The target is the anti-sigma factor antagonist from an unclassified Micromonospora.

Target sequence: MTDDRFQVATEVLDHVVELRPVGEIDIATVAAFRAALWAAPARPVVRVDLSGVRLLSAAGVRTLAAAHLRVRARGGELVLVDPAPMVARVLRVTGLHRVVPVRESGPARELVTCAAA

Starting minibinder sequence: GELREFFENFIESARIASKRGREFSLIVKTRDYNLEFNFDPKSGIVRIKIQRGEREIEAPFRLDDEKAIERVYELLDRIEEEIRRQ

Co-folded model of the target and the binder:
Amino acid sequence: MTDDRFQVATEVLDHVVELRPVGEIDIATVAAFRAALWAAPARPVVRVDLSGVRLLSAAGVRTLAAAHLRVRARGGELVLVDPAPMVARVLRVTGLHRVVPVRESGPARELVTCAAA
Amino acid sequence: GELREFFENFIESARIASKRGREFSLIVKTRDYNLEFNFDPKSGIVRIKIQRGEREIEAPFRLDDEKAIERVYELLDRIEEEIRRQ
Repeated sequence: MTDDRFQVATEVLDHVVELRPVGEIDIATVAAFRAALWAAPARPVVRVDLSGVRLLSAAGVRTLAAAHLRVRARGGELVLVDPAPMVARVLRVTGLHRVVPVRESGPARELVTCAAA
Repeated sequence: GELREFFENFIESARIASKRGREFSLIVKTRDYNLEFNFDPKSGIVRIKIQRGEREIEAPFRLDDEKAIERVYELLDRIEEEIRRQ
């Protein structure tokens, strides 16, 4: 009923960690989003499924950029998956899509599956 | 370990959120355990749920209850040790 909640679902697999934030990433929630990203164990692939994100603030973009650098420093690759149209536009306007791969999973939206690296 | 890190980061986020944040949750699925952490800033209550196989632990506590937080850290450390012994 209420949409004021924020949630991050994380799935830890052998070669990938998948994060799915749900809600708005803004000044009130970006600390929780960052905490989830930083708590994730090192894996060759870190996937962030953006399909449940209704709003991505500038602070959220900066957090993703910082996560990209951190994941690369740990030997992995950050991939963003299925941003909704408004979020995809934010990624394009800020230029983050040129730095971090952005993937779409086709007509059906589904959780990112395990991938061997 | 990982379990302790998830809880530690969640508590830090909850302390930030207690000032004017939103209710938020962290859900974690792994091969060895599943976690659900929730914080409601209106009540100041943290709720944890830890599932391993058919075993499940649930514990509500106030964010300002430092002794409860310490007990959860100890619990999580014991759970991680048990997983390593399997």

All structures and binding effects here are model predictions, and experiments might show something different.

## Trial 1: R31Y

Q: What is the predicted effect on binding of the binder swap R31Y?

A: Decline. In the parent, which is the best design so far, binder loop residue R31 forms a salt bridge with target D14. Tyrosine has no positive charge to offer that carboxylate and only grazes target V12. The lost charge pair probably explains the setback, although the binder's first helix also loses some packing.

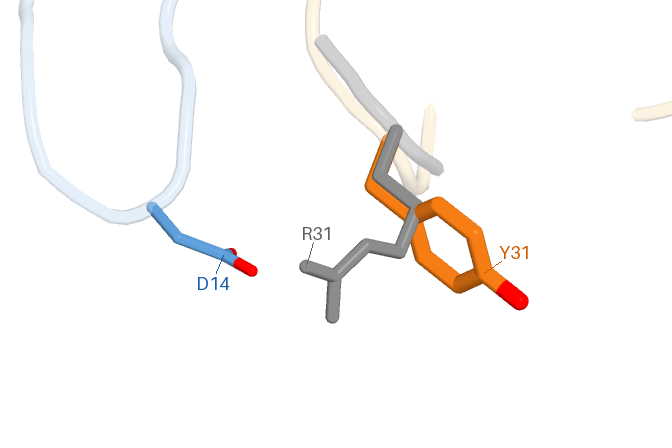
R31Y near target D14, with the old side chain in gray, the new one in orange and target residues in blue. These views use one predicted model apiece and draw its polar contacts as dashes; the text goes by what most predictions agree on, which may be fewer bonds.

## Trial 2: E23S and S25W

Q: E23S with S25W: keep or toss?

A: Toss; predicted binding is far weaker. Binder loop residue E23 packs against target R5 and forms a salt bridge with it, whereas serine retains only the backbone hydrogen bond to target F6. On the binder's first strand, W25 preserves the backbone pairing and reaches target R5, but the helix loses some contact. Either swap could be responsible.

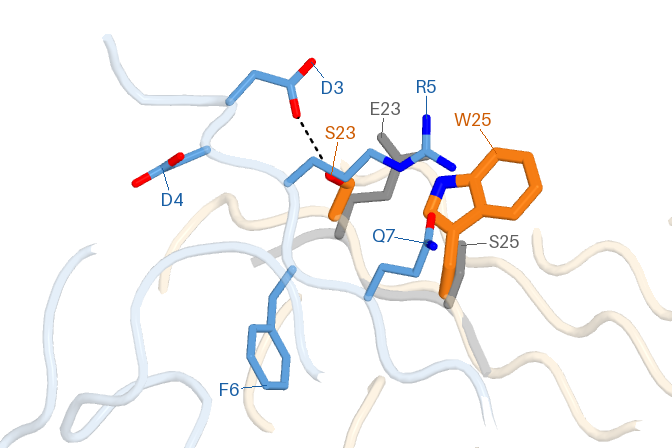
E23S and S25W beside the target stretch from D3 to Q7.

## Trial 3: I16F and F24M

Q: What do I16F and F24M together do to binding?

A: It is predicted to become much weaker. Binder strand residue F24 lies against target F6 and A32, and methionine holds only A32. In the binder helix, I16 rests on target A31, while F16 merely brushes target A28. Losing the contact between aromatic rings is a plausible cost, but the swaps are not tested apart.

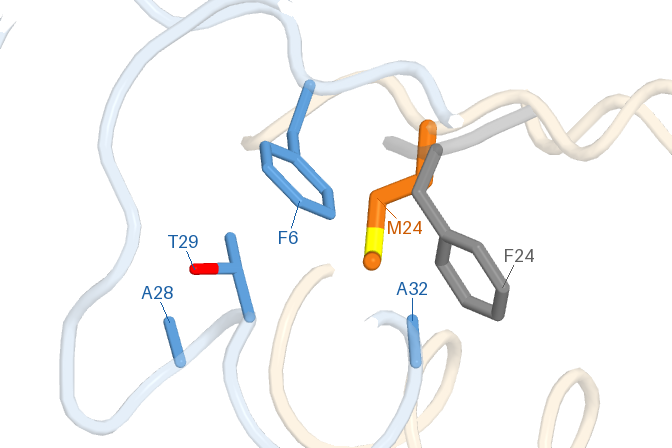
F24M among target F6, A28, T29 and A32.

## Trial 4: V28I

Q: Which word sums up the modelled binding effect of V28I?

A: Decline. Binder strand residue V28 lightly touches target T10 and V12, and isoleucine skims only T10. Elsewhere, binder E2, N9 and I16 lose contact with target P41, A39 and A31, respectively. The extra bulk may nudge the helix out of place, since the local contacts explain little.

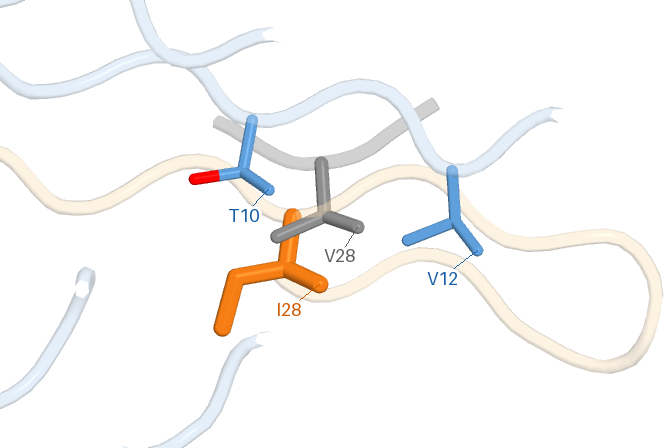
V28I near target T10 and V12.

## Trial 5: E23D

Q: Is E23D one to keep or to toss?

A: Toss; computed binding worsens sharply. Aspartate has the same charge as glutamate but is one carbon shorter. Binder D23 still touches target R5, yet both the salt bridge to it and the backbone hydrogen bond to target F6 disappear. Charge alone is apparently not enough, and reach or loop shape may matter more.

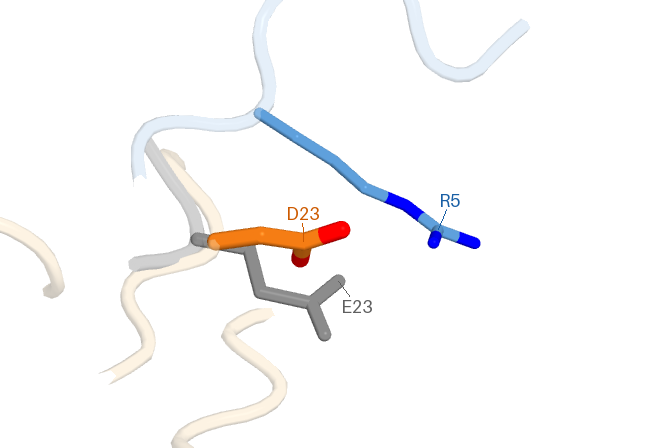
E23D beside target R5.

## Trial 6: F24Y and I27D

Q: How does binding respond to F24Y with I27D?

A: It weakens greatly in the prediction. Binder Y24 still meets target F6 and A32. On the same binder strand, I27 packs against target Q7 and A9, and aspartate trades that packing for a hydrogen bond to Q7 while the backbone stays paired. A charged group may be a poor substitute for nonpolar cover, though the new tyrosine hydroxyl could also contribute.

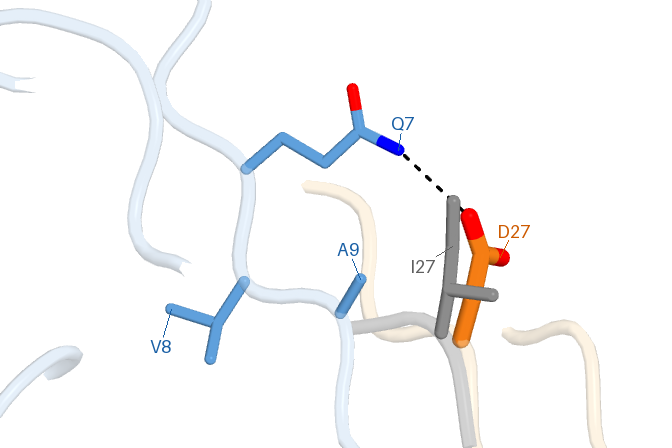
I27D across from target Q7, V8 and A9.

## Trial 7: L26F

Q: What is the expected binding consequence of L26F?

A: Improvement, and a large one. Binder strand residue L26 contacts V8 on the target strand, whereas phenylalanine reaches A32, A35 and A36 on the target helix. Their small methyl side chains probably leave a shallow surface that suits a flat ring. The L26F design becomes the parent.

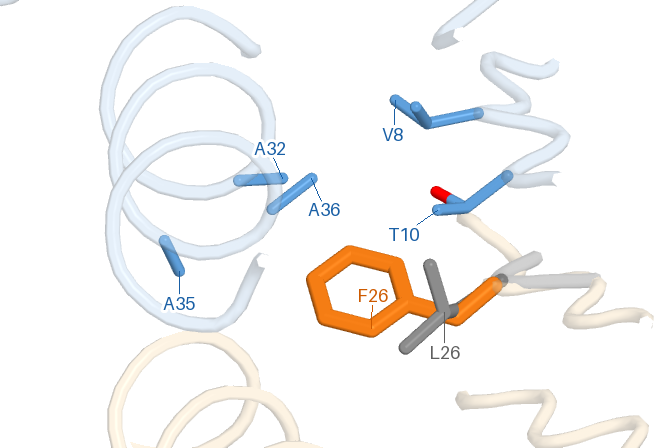
L26F with target V8, T10, A32, A35 and A36.

## Trial 8: F6W and I27Q

Q: Should the binder keep F6W and I27Q, or toss them?

A: Toss them; predicted binding worsens. In this parent, binder helix residue F6 sits against target T10, A39, A40 and P41, and tryptophan lets go of P41. Binder Q27 retains the backbone bonds and touches target A9, but no longer packs against target Q7. Both swaps shed contact, so neither can be singled out.

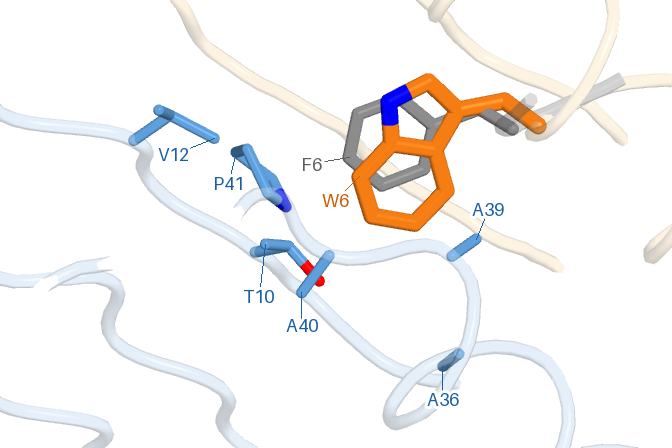
Binder F6W among target T10, V12, A39, A40 and P41.

## Trial 9: N9I and R22L

Q: What consequence do N9I and R22L have for binding?

A: It becomes far weaker in the model. Binder loop residue R22 forms a salt bridge with target D26 and a hydrogen bond to the backbone of target D4. Leucine can make neither, and settles against target D4, R5 and F6. In the binder helix, I9 touches target A35 and A39 just as N9 does, though other helix contacts slip. The missing arginine is the likelier cause, but it is not isolated here.

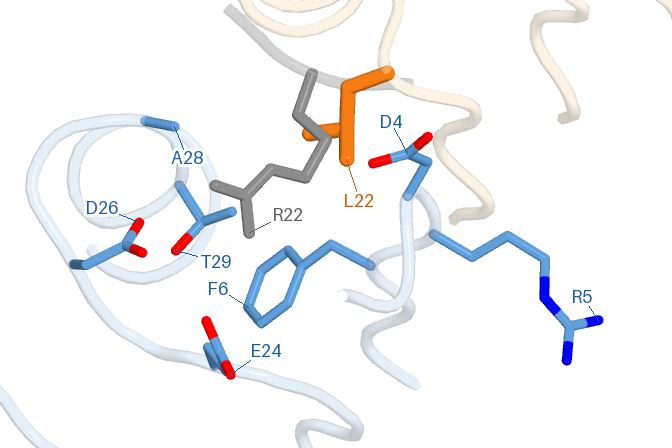
R22L with target D4, R5, F6, E24 and D26.

## Trial 10: I16E and T30Y

Q: What verdict describes predicted binding after I16E and T30Y?

A: Improvement. At the end of the binder strand, Y30 lies against target V12 as threonine does, perhaps covering it more fully. Binder E16 has no stable target contact and binder S13 leaves target A32, while binder F6 gains target V12. Better packing around V12 may be the reason, but the credit belongs to the pair. Both swaps join L26F in the parent.

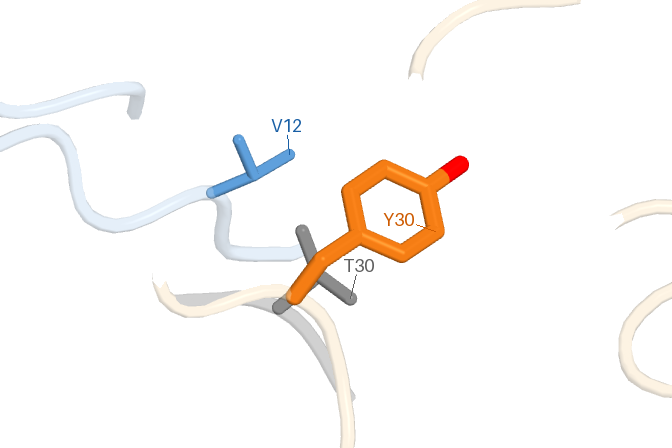
T30Y beside target V12.

## Trial 11: F6L and G21A

Q: F6L with G21A: keep or toss?

A: Toss; modelled binding weakens. Binder F6 now spans target T10, V12, A39, A40 and P41, and leucine reaches only A39. Binder loop position 21 just grazes target A28 as either glycine or alanine. Leucine seems too small to bridge the target's strand and helix, although replacing a flexible glycine could carry its own cost.

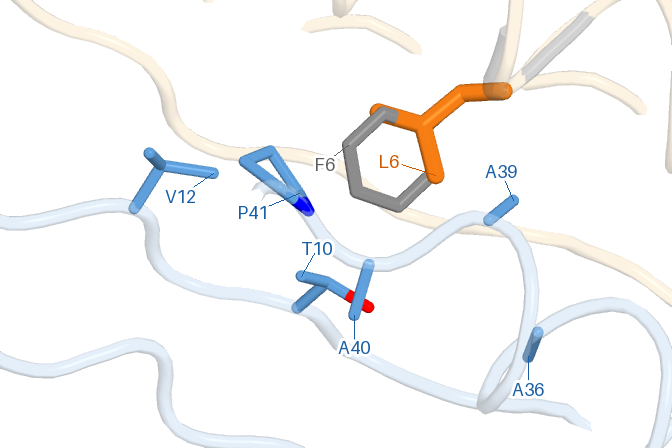
Binder F6L among target T10, V12, A39, A40 and P41.

## Trial 12: N9L

Q: What does N9L do to binding?

A: Very little, according to the prediction. Binder N9 rests on target A35 and A39, while leucine rests on target W38 and A39. The exchange of partners appears roughly even, and the parent keeps N9.

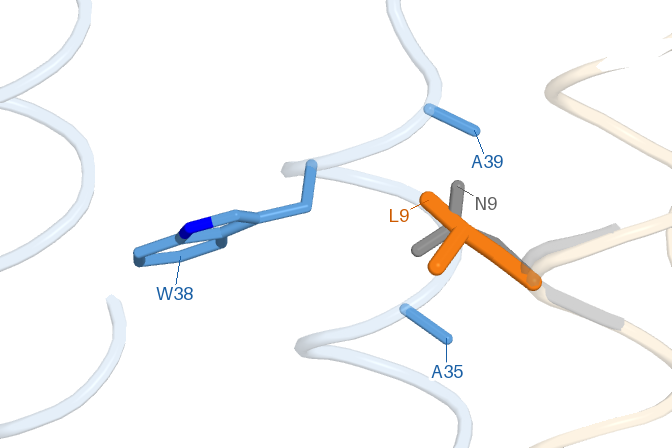
N9L near target A35, W38 and A39.

## Trial 13: F26H

Q: What change in computed binding follows F26H?

A: None, or nearly so. Binder F26 contacts target A35 and A36 in this parent. Histidine keeps A36, touches target V8 and hydrogen-bonds to target T10, while binder R22 loses a salt bridge to target E24. A more polar ring seems able to serve here through different contacts. The parent retains F26.

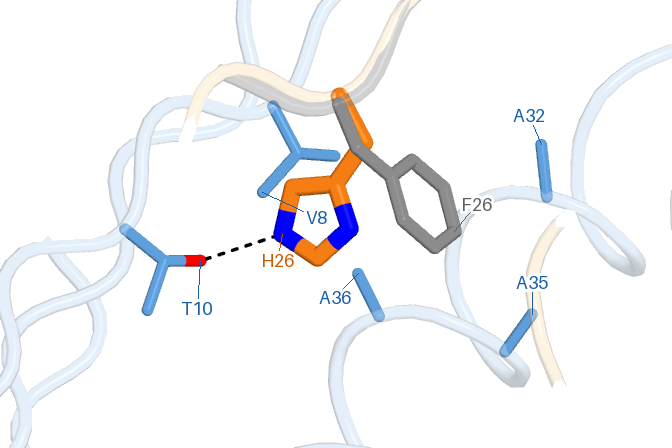
F26H with target V8, T10, A32, A35 and A36.

## Trial 14: R22E

Q: Would you keep R22E or toss it?

A: Toss it; binding is expected to worsen. Binder R22 forms salt bridges with target E24 and D26 and hydrogen-bonds to the backbone of target D4. Glutamate gives up all of these and touches only target A28. Like the earlier leucine, it lacks the positive charge that this acidic patch appears to prefer.

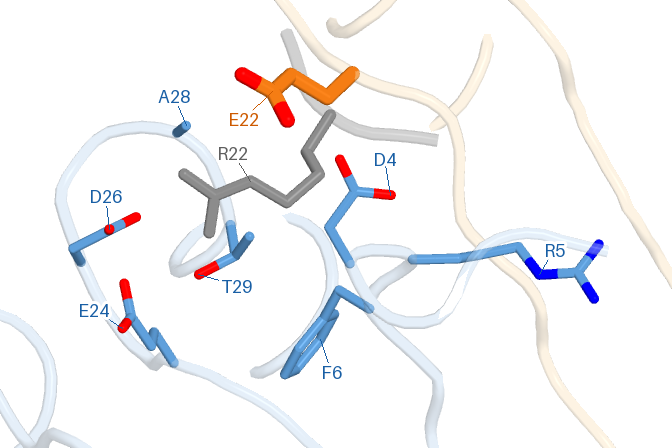
R22E with target D4, E24, D26, A28 and T29.

## Trial 15: E23Q

Q: How does E23Q affect binding?

A: Predicted binding stays about the same. Binder Q23 preserves the packing against target R5 and the backbone bond to target F6. Glutamine matches glutamate in length, unlike aspartate, which suggests that reach matters more than charge. The comparison is imperfect, because in this parent E23 already lacks its salt bridge. The swap is not carried forward.

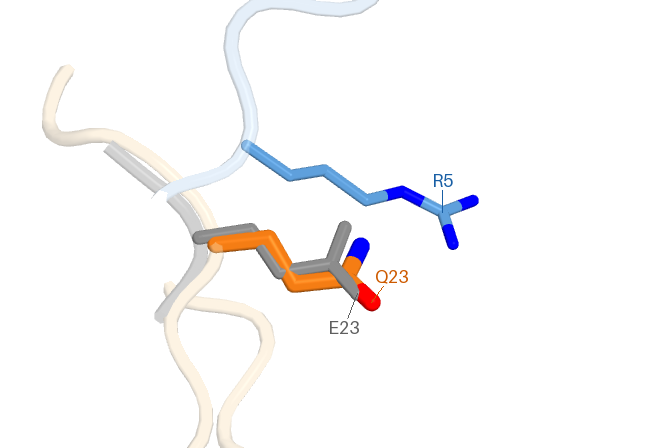
E23Q beside target R5.

## Trial 16: N9L and R20K

Q: Which word captures the predicted binding effect of N9L with R20K?

A: None, essentially. Binder L9 again exchanges target A35 for W38, and binder loop position 20 makes no lasting target contact as arginine or lysine. Binder E5 picks up target A39 without evident benefit, so the parent stands.

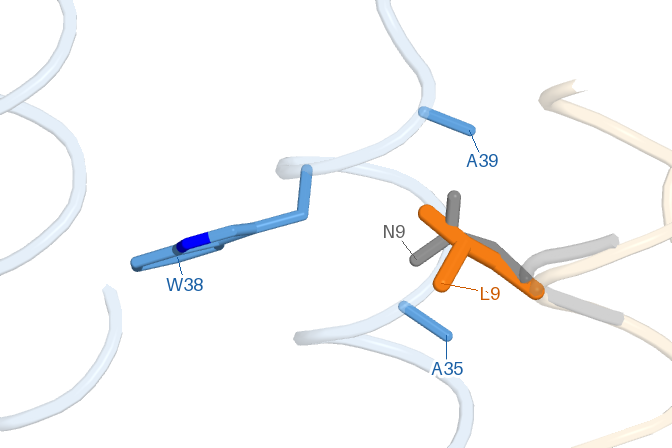
N9L alongside target A35, W38 and A39.

## Trial 17: N9K and I27L

Q: N9K with I27L: keep or toss?

A: Either; modelled binding is about unchanged. Binder K9 still lies against target A35 and A39. Binder L27 maintains the backbone bonds to target V8 and T10 and the packing on target A9, so a similar nonpolar side chain seems acceptable. Added contacts elsewhere with target A32 and A39 bring no clear gain, and the parent stays as it is.

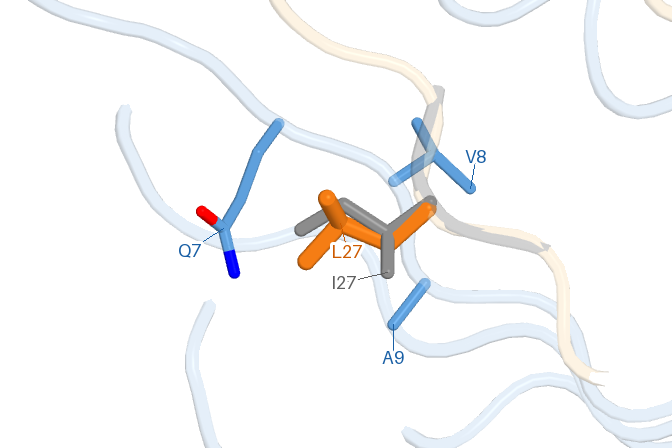
I27L across from target Q7, V8 and A9.

## What the target wants

The best design carries L26F, I16E and T30Y, and is predicted to bind far better than the starting one, with a confidently modelled interface.

Final sequence: GELREFFENFIESAREASKRGREFSFIVKYRDYNLEFNFDPKSGIVRIKIQRGEREIEAPFRLDDEKAIERVYELLDRIEEEIRRQ

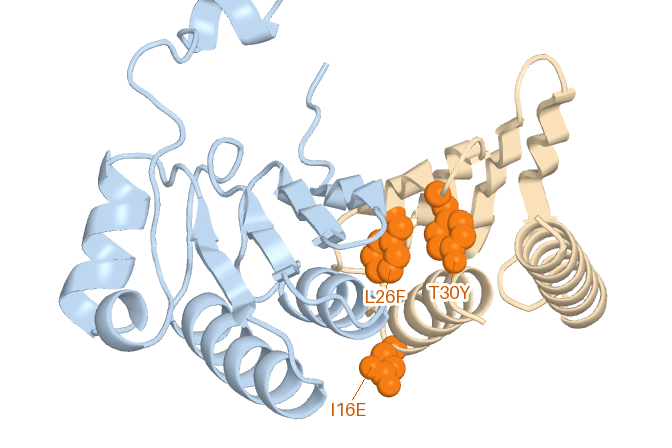
The final complex, with the target in pale blue, the binder in pale orange and the side chains changed by I16E, L26F and T30Y as orange spheres.

The predictions favor a binder that pairs along the target's strand, with binder positions 23, 25, 27 and 29 making backbone hydrogen bonds to target F6, V8, T10 and V12. Beside this pairing they favor rings. The clearest case is binder position 26, where phenylalanine reaches the alanines of the target helix and histidine does about as well. Binder F6 bridges the target's strand and helix, binder F24 meets target F6 and A32, and binder Y30 covers target V12, though the evidence for these rings comes from paired swaps.

In the binder loop, the predictions favor arginine at 22, facing target D4, E24 and D26, and glutamate or glutamine at 23, against target R5. Binder position 27 appears to suit isoleucine or leucine, while position 9 accepts varied chemistry.

The binder swaps to avoid, for predicted binding, are reversing the charge at 22, shortening 23 to aspartate, enlarging 28 to isoleucine, and putting tyrosine in place of R31, which pairs with target D14 in the starting design. The paired swaps also advise caution with polar residues at binder position 27 and with replacing binder F6 or F24.